Scientist: A tyrosine in a loop stands out at this site, with side chains from both of the binder's contacting helices gathered around it. It belongs to our target, a bacterial Ig domain-containing protein from Enterococcus, possibly just one domain of it.

The target sequence is: MTVTVTADCPDGATSARAYKDGRNFGTAYIVDGKVTKTFAEISEGDTHVYGLSVFYDDVESEIAEIEFTAIVETKILTVDEYVPGTSTWVTGTYQGTLVEKVGLYINGERIYSVPISQADPPNFEYYRKGLLATDVVKVYIADKDDKELDQADVPIKQEEKLEEAK

The starting minibinder is: SMKEFIEKIEKLIEEEDFDKVYEELQKQVKIEKKEEFFTIRMHMIANIQKYKKNPGISKESLKKTLKSLAELLKILLKKQ

Computed backbone of the complex, before any changes:
Amino acid sequence: MTVTVTADCPDGATSARAYKDGRNFGTAYIVDGKVTKTFAEISEGDTHVYGLSVFYDDVESEIAEIEFTAIVETKILTVDEYVPGTSTWVTGTYQGTLVEKVGLYINGERIYSVPISQADPPNFEYYRKGLLATDVVKVYIADKDDKELDQADVPIKQEEKLEEAK
Amino acid sequence: SMKEFIEKIEKLIEEEDFDKVYEELQKQVKIEKKEEFFTIRMHMIANIQKYKKNPGISKESLKKTLKSLAELLKILLKKQ
């Protein structure tokens, strides 16, 4: 994931520098009166001290720093369409480091959750064949204690039936 | 019986003989017809396959996952 740090740019600054954990991380950019740096390849849950400084010609300012933990909202991002008669898995994607289990609601009934494999993040899968176009299906994600963290509708392909035009 | 199957699977999981777990699951999948048991066994199979294909999966993680799935089988058996 990325972390973007922004600060108001002081008058008279000619350039800017970014820091991560006290180390020079290259040029920060002055745009529209703001100093901005986007730090790439940050892992969720990582804590770093991010810093920005500006230059007045060759003289560097003090570094403004903030300690920040990269946390994303825990939620289901996508749910793949389930095709009756063809699909055998409910699949999709999620975000959030607390997610450890996945389960289904089928026609309002909560079906037991199963652990998400270590190979799966940020994907989930739940084995279920035989869901019908008339079923109302939701997928849920849960933490290690089976506490539900989010749920989403499972889109089920509807066969377009031609009405008799005769 | 399903009870004997689950006990055998739990023993093999504890022994970390995942190849034999996989073999036993494949036999039972062909026989077992109840949807709930079938679902759990398909998850066990999928997890073992991912472990074999992905060097990033630890033996300890697989064992923990399989134990959790085996407990679900036991819970479902008691509700029969």

How do they fit together?

Colleague: The structures are computed, and each effect comes from a model's rating of the interface, so nothing here is measured. That tyrosine is the target's Tyr112, in a loop running on through Asp120. Beside it lie the strand residues Trp89, Glu125, Tyr126 and Tyr127, followed by Arg128 and Lys129. The 80-residue binder meets them with helices 3 and 4 and the connecting loop. Any residue numbered above 80 is the target's.

Scientist: With the starting design as the current lead, take the candidate with Thr39→Ser and Ser68→Glu.

Colleague: The prediction is essentially unchanged. In helix 3, Thr39 rests against Tyr126 and Tyr127, whereas serine hydrogen-bonds to the Tyr127 backbone. In helix 4, Glu68 lies against Pro115, which the shorter serine only grazes. The swaps may offset each other or both matter little. Neither is kept.

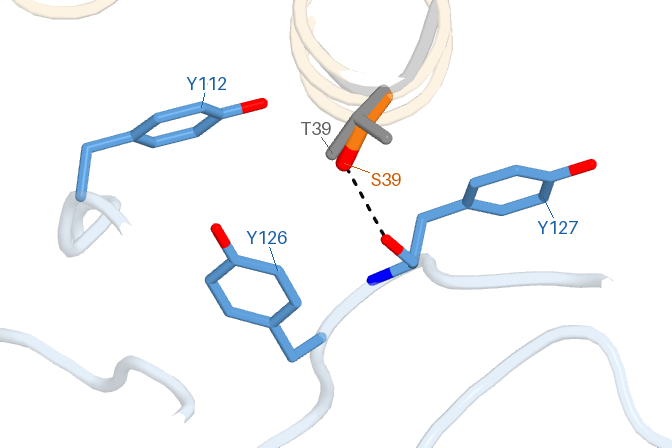
Thr39→Ser near the target's Tyr112, Tyr126 and Tyr127, with the old side chain gray, the new one orange and target residues blue. Throughout, dashed lines are the polar contacts of just the one model drawn; the text counts only contacts that most of the models share.

Scientist: What about Glu36→Asn?

Colleague: That brings a predicted loss. Glu36, in helix 3, leans on Tyr112 and hydrogen-bonds to it through the binder's backbone. Asparagine keeps the touch but loses the bond, and Thr39 slips off Tyr127. Since the bond uses the backbone, the shorter side chain probably acts indirectly, changing how the helix sits.

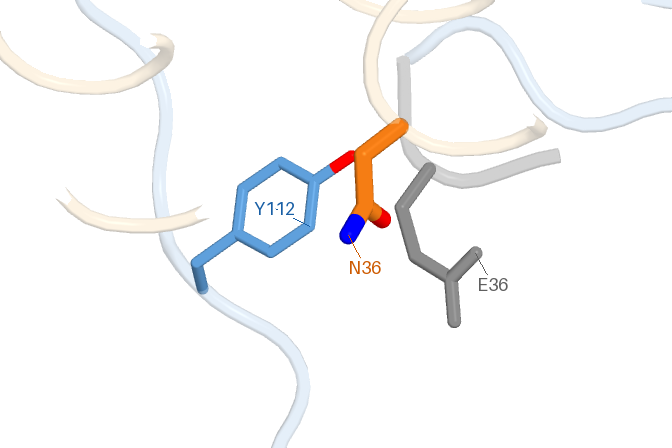
Glu36→Asn beside the target's Tyr112.

Scientist: And Phe38→Asp together with Ser68→Glu?

Colleague: The pair gives a predicted gain and becomes the current lead. Phe38 in helix 3 lies against Tyr127, while aspartate only brushes Tyr127 and Lys129, and Thr39 stops packing against Tyr127. Glu68 again reaches Pro115. An acid may suit the neighborhood of the positive Lys129, but neither swap appears alone, so the credit stays with the pair.

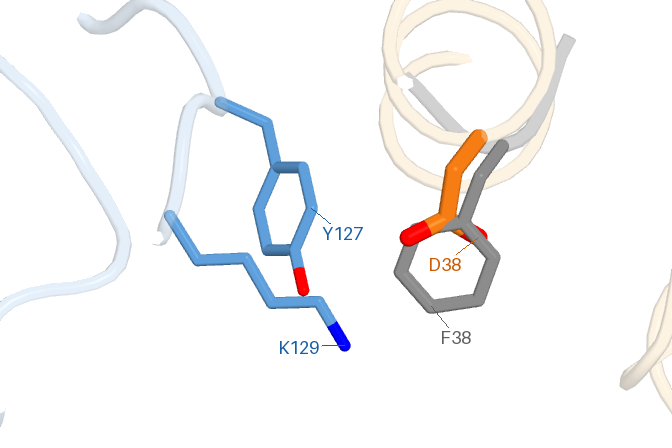
Phe38→Asp near the target's Tyr127 and Lys129.

Scientist: Building on that, how does His43→Ile fare?

Colleague: It takes a large predicted loss. From helix 3, His43 sits against Val114 and Tyr126 and hydrogen-bonds to the Tyr127 backbone. Isoleucine touches Trp89 and Val114 but has no polar group to make that bond. The binder's Ser58 also loses its backbone hydrogen bond to Gln118. The spot seems to need a ring that can both pack and bond.

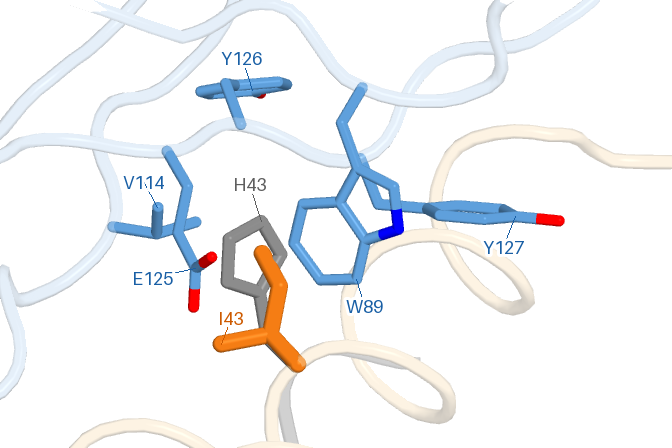
His43→Ile among the target's Trp89, Val114, Glu125, Tyr126 and Tyr127.

Scientist: What happens with Leu69→Tyr and Leu72→Phe in helix 4?

Colleague: The predicted loss is large. Tyr69 keeps leucine's contacts with Val114 and Pro115 and adds a hydrogen bond to the Pro115 backbone. But Phe72 leaves Tyr112 and merely skims Ser113, Thr65 comes off Pro115, and the Ser58 bond to Gln118 goes. The rings may be too bulky for the helix to lie close, though either swap could be responsible.

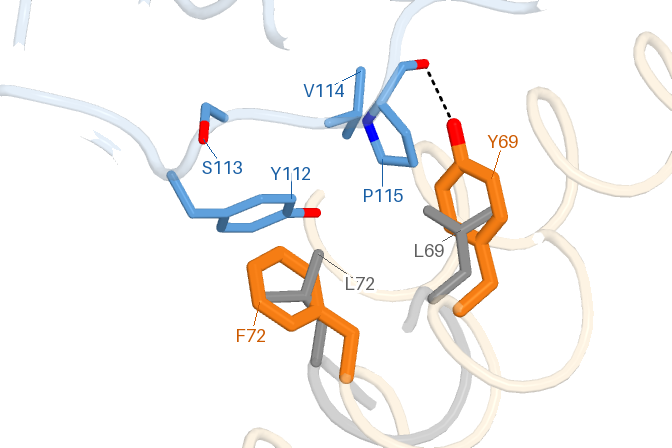
Leu69→Tyr and Leu72→Phe along the target's Tyr112, Ser113, Val114 and Pro115.

Scientist: Then Ala46→Ser?

Colleague: No real change is predicted. This helix 3 position touches Trp89 with either side chain, and serine adds a hydrogen bond to Glu125. That bond may only repay the cost of taking the hydroxyl out of water. Alanine stays.

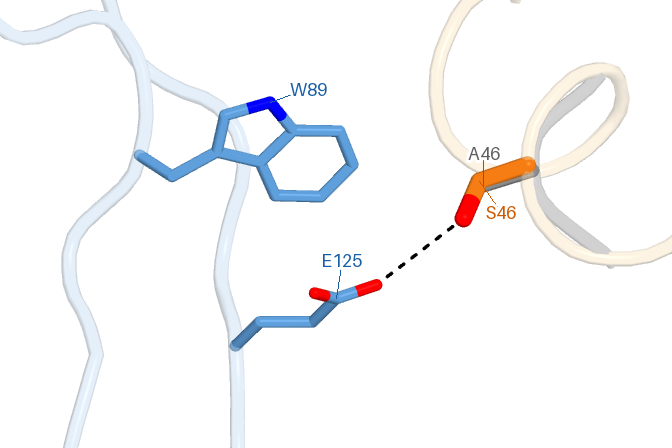
Ala46→Ser beside the target's Trp89 and Glu125.

Scientist: How about Ile40→Val?

Colleague: It comes out level with the current lead. Both branched hydrocarbons reach from helix 3 to Tyr112, so isoleucine's extra carbon appears dispensable. The swap is not carried forward.

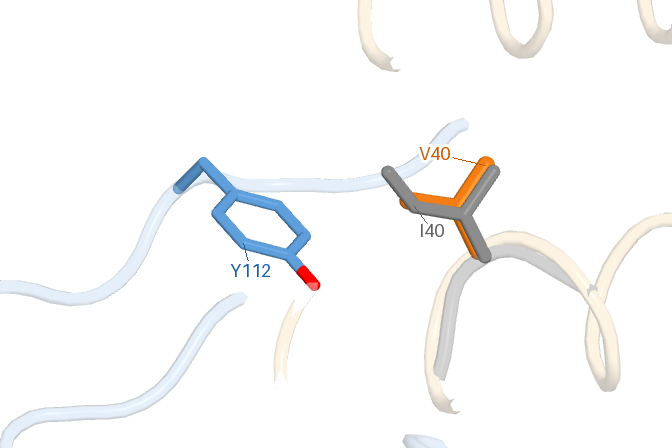
Ile40→Val against the target's Tyr112.

Scientist: What does Lys50→Gln do?

Colleague: It produces a predicted loss. Lys50, in helix 3, forms salt bridges with Asp120 and Glu125, while neutral glutamine finds no lasting partner. The binder's Ser58 and Ser61 also lose their hydrogen bonds to Gln118. The charge pairing plausibly holds this whole end of the interface in place.

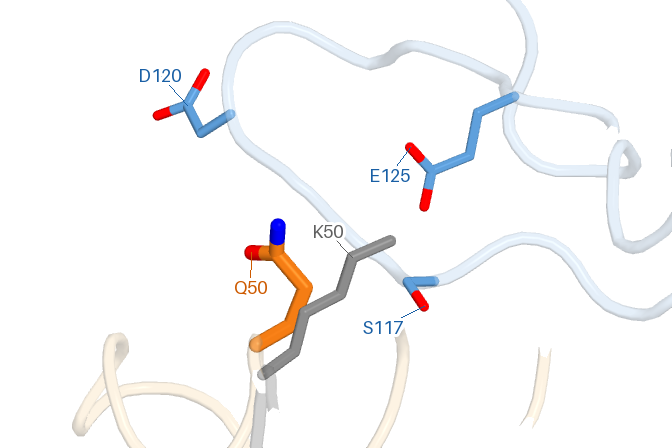
Lys50→Gln near the target's Ser117, Asp120 and Glu125.

Scientist: And Glu35→Asp, at the other end of that helix?

Colleague: The prediction hardly moves. Glu35 lies against Arg128, and the shorter aspartate scarcely reaches it, which suggests the contact contributes little. The current lead stands.

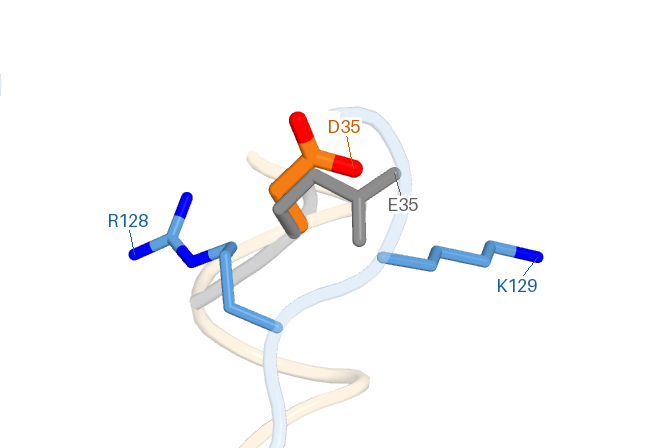
Glu35→Asp near the target's Arg128 and Lys129.

Scientist: Suppose the charge is reversed, with Glu35→Lys?

Colleague: There is neither a predicted gain nor a loss. Lysine lies along Arg128 as glutamate does, despite the like charges. Its flexible tip can presumably turn toward water, leaving charge unimportant here. Glutamate remains.

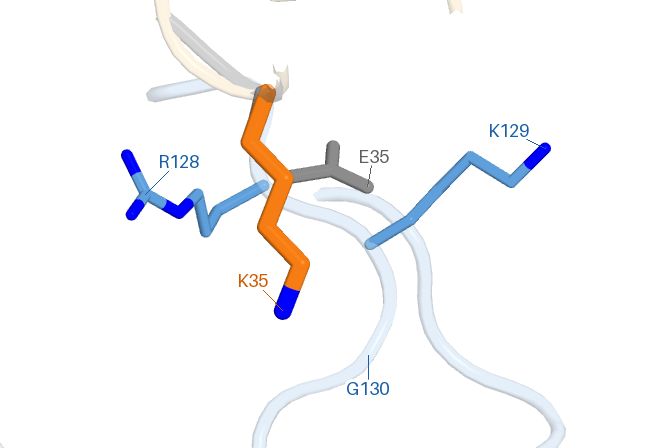
Glu35→Lys near the target's Arg128, Lys129 and Gly130.

Scientist: What if Glu35→Lys comes with Asn54→Thr?

Colleague: That candidate also ties with the current lead. Lys35 still rests on Arg128, position 54 in the binder's loop only grazes Ala119 with either residue, and Lys50 picks up a contact with Ala119. Since Glu35→Lys alone is neutral, Asn54→Thr seems to add little. Both are left behind.

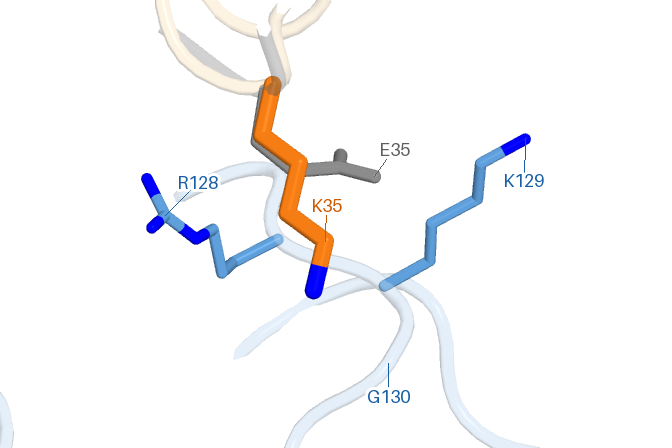
Glu35→Lys, from the paired candidate, near the target's Arg128, Lys129 and Gly130.

Scientist: How do Met42→Leu and Leu76→Tyr do?

Colleague: Together they cause a large predicted loss. Leu42 in helix 3 still meets Tyr127, as methionine does, but Tyr76 in helix 4 gives up leucine's hold on Tyr112. Thr39 loses its contact with Tyr126 and its hydrogen bond to the Tyr127 backbone, and Glu35 leaves Arg128. New contacts from His43 and Lys50 evidently don't compensate. Tyrosine may fit poorly at 76, but the swaps can't be separated.

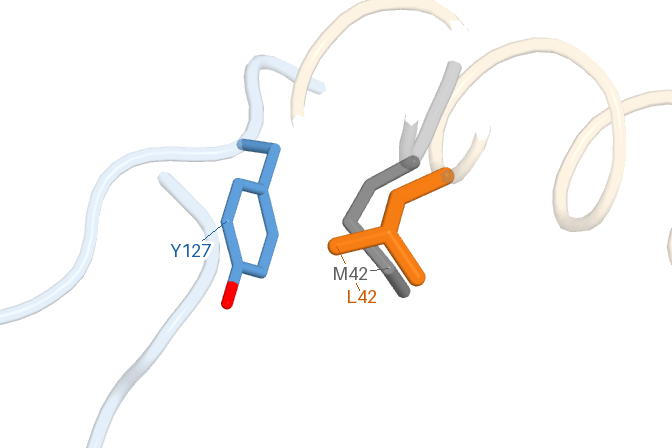
Met42→Leu beside the target's Tyr127.

Scientist: And Leu76→Thr alone?

Colleague: The predicted result is a draw. The smaller, more polar threonine still touches Tyr112, so that contact apparently doesn't require leucine. Salt bridges appear from Glu35 to Arg128 and from Asp38 to Lys129, without a clear benefit. The current lead is unchanged.

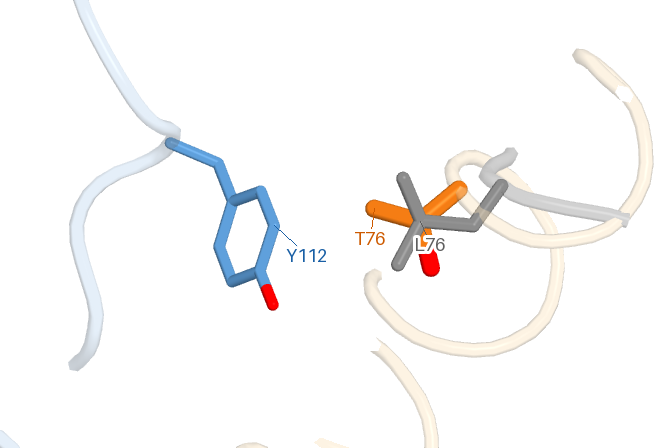
Leu76→Thr beside the target's Tyr112.

Scientist: What comes of Lys50→Arg?

Colleague: A predicted loss. Arginine keeps the salt bridge with Glu125 but drops the one with Asp120, lying against Ser117 and Ala119 instead. Asn54 gains a hydrogen bond to the Ala119 backbone, yet Ser58 and Ser61 release Gln118, just as with glutamine. Positive charge alone seems insufficient, and lysine's compact tip may fit better between the acids.

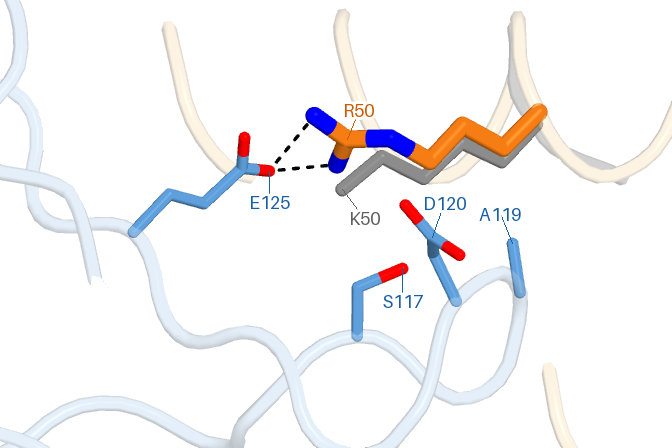
Lys50→Arg among the target's Ser117, Ala119, Asp120 and Glu125.

Scientist: How does Thr39→Asp compare?

Colleague: Here the model predicts a large loss. In the current lead, Thr39 nestles against Tyr112 and Tyr126 and hydrogen-bonds to the Tyr127 backbone. Aspartate trades all that for a salt bridge with Arg128, and the binder shifts on the target. His43 now bonds to Tyr112 instead of the Tyr127 backbone, and Met42 leaves Tyr127. A charged group is probably unwelcome between those rings.

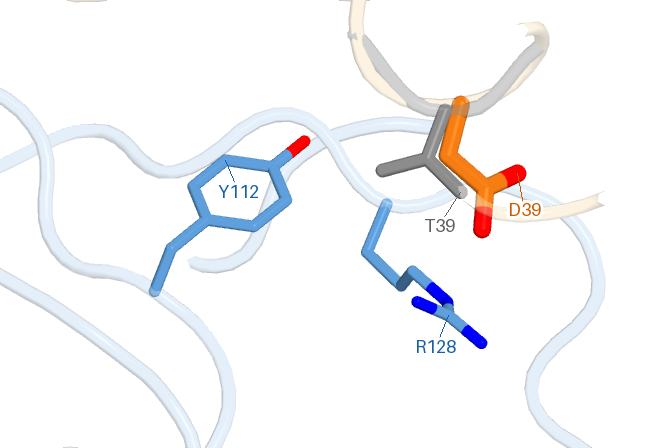
Thr39→Asp near the target's Tyr112 and Arg128, with the old binder laid onto the new pose.

Scientist: What about Phe37→Trp with Asn47→Gln, both in helix 3?

Colleague: They make no appreciable difference to the prediction. Phe37 only skims Tyr112, and tryptophan makes no consistent contact. The longer Gln47 hydrogen-bonds to Ser117, which asparagine hardly reaches in the current lead. Met42 gains Trp89 and Glu35 pairs with Arg128, but Thr39 loses Tyr126 and its bond to the Tyr127 backbone. These changes may cancel, and neither swap is kept.

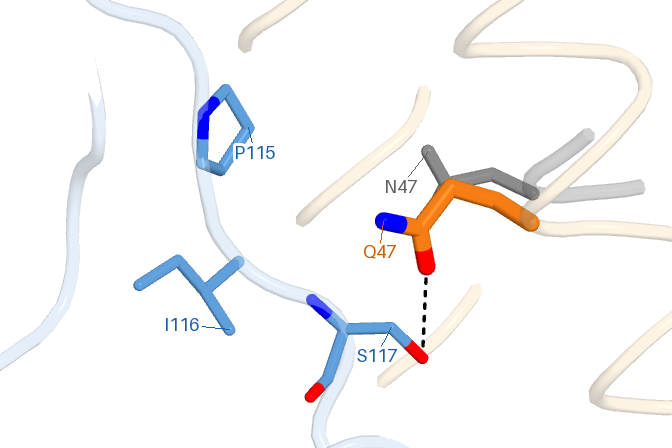
Asn47→Gln near the target's Pro115, Ile116 and Ser117.

Scientist: And Leu76→Gln?

Colleague: This one earns a predicted gain and becomes the current lead. Glutamine rests against Tyr112 as leucine does, and Thr39 adds a hydrogen bond to Arg128. Glutamine may offer enough length to cover the ring while its amide stays in water, which the shorter threonine could not match. The local contacts alone don't explain the gain.

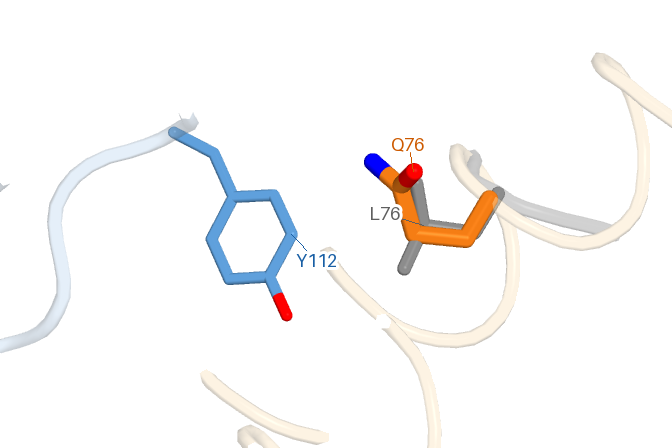
Leu76→Gln beside the target's Tyr112.

Scientist: Which design is best overall?

Colleague: The one carrying Phe38→Asp, Ser68→Glu and Leu76→Gln. It shows a predicted gain over the start, and its modelled interface is confident, though whether it really binds is unknown.

Its sequence is: SMKEFIEKIEKLIEEEDFDKVYEELQKQVKIEKKEEFDTIRMHMIANIQKYKKNPGISKESLKKTLKELAELLKIQLKKQ

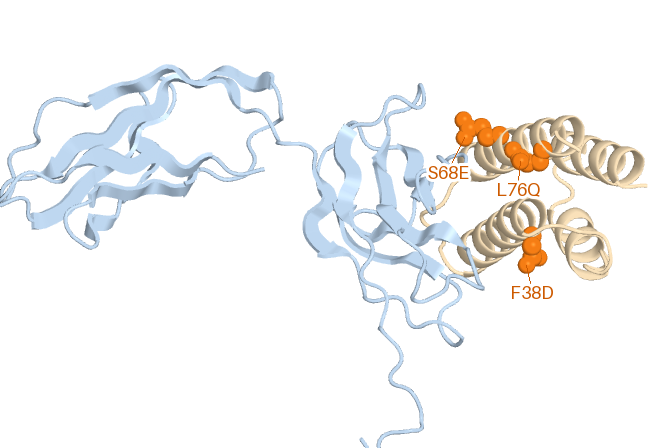
The whole final complex, with the target pale blue, the binder pale orange and the side chains that differ from the start as orange spheres.

Scientist: So what does this target want from a binder?

Colleague: The predictions favor a helix 3 that combines packing with precisely placed polar groups. That means histidine at 43, bonding to the Tyr127 backbone, and a small uncharged hydroxyl side chain at 39. Lysine at 50 pairs with Asp120 and Glu125, and glutamate at 36 goes with the backbone bond to Tyr112. Ser58 and Ser61 hold Gln118, a link that loosens in several of the predicted losses.

Along Tyr112, Val114 and Pro115, they favor moderate bulk: isoleucine or valine at 40, leucines at 69 and 72, and glutamine at 76. Aspartate at 38 and glutamate at 68 are favored as a pair. Position 35 tolerates either charge, and 46 accepts alanine or serine.

They argue against aspartate at 39, isoleucine at 43, asparagine at 36, and glutamine or arginine at 50. Aromatic rings at 69, 72 and 76 are suspect, though they appear only in combined swaps. An extra hydrogen bond or salt bridge is no guarantee of a predicted gain, especially when it displaces the contacts that seat the helices.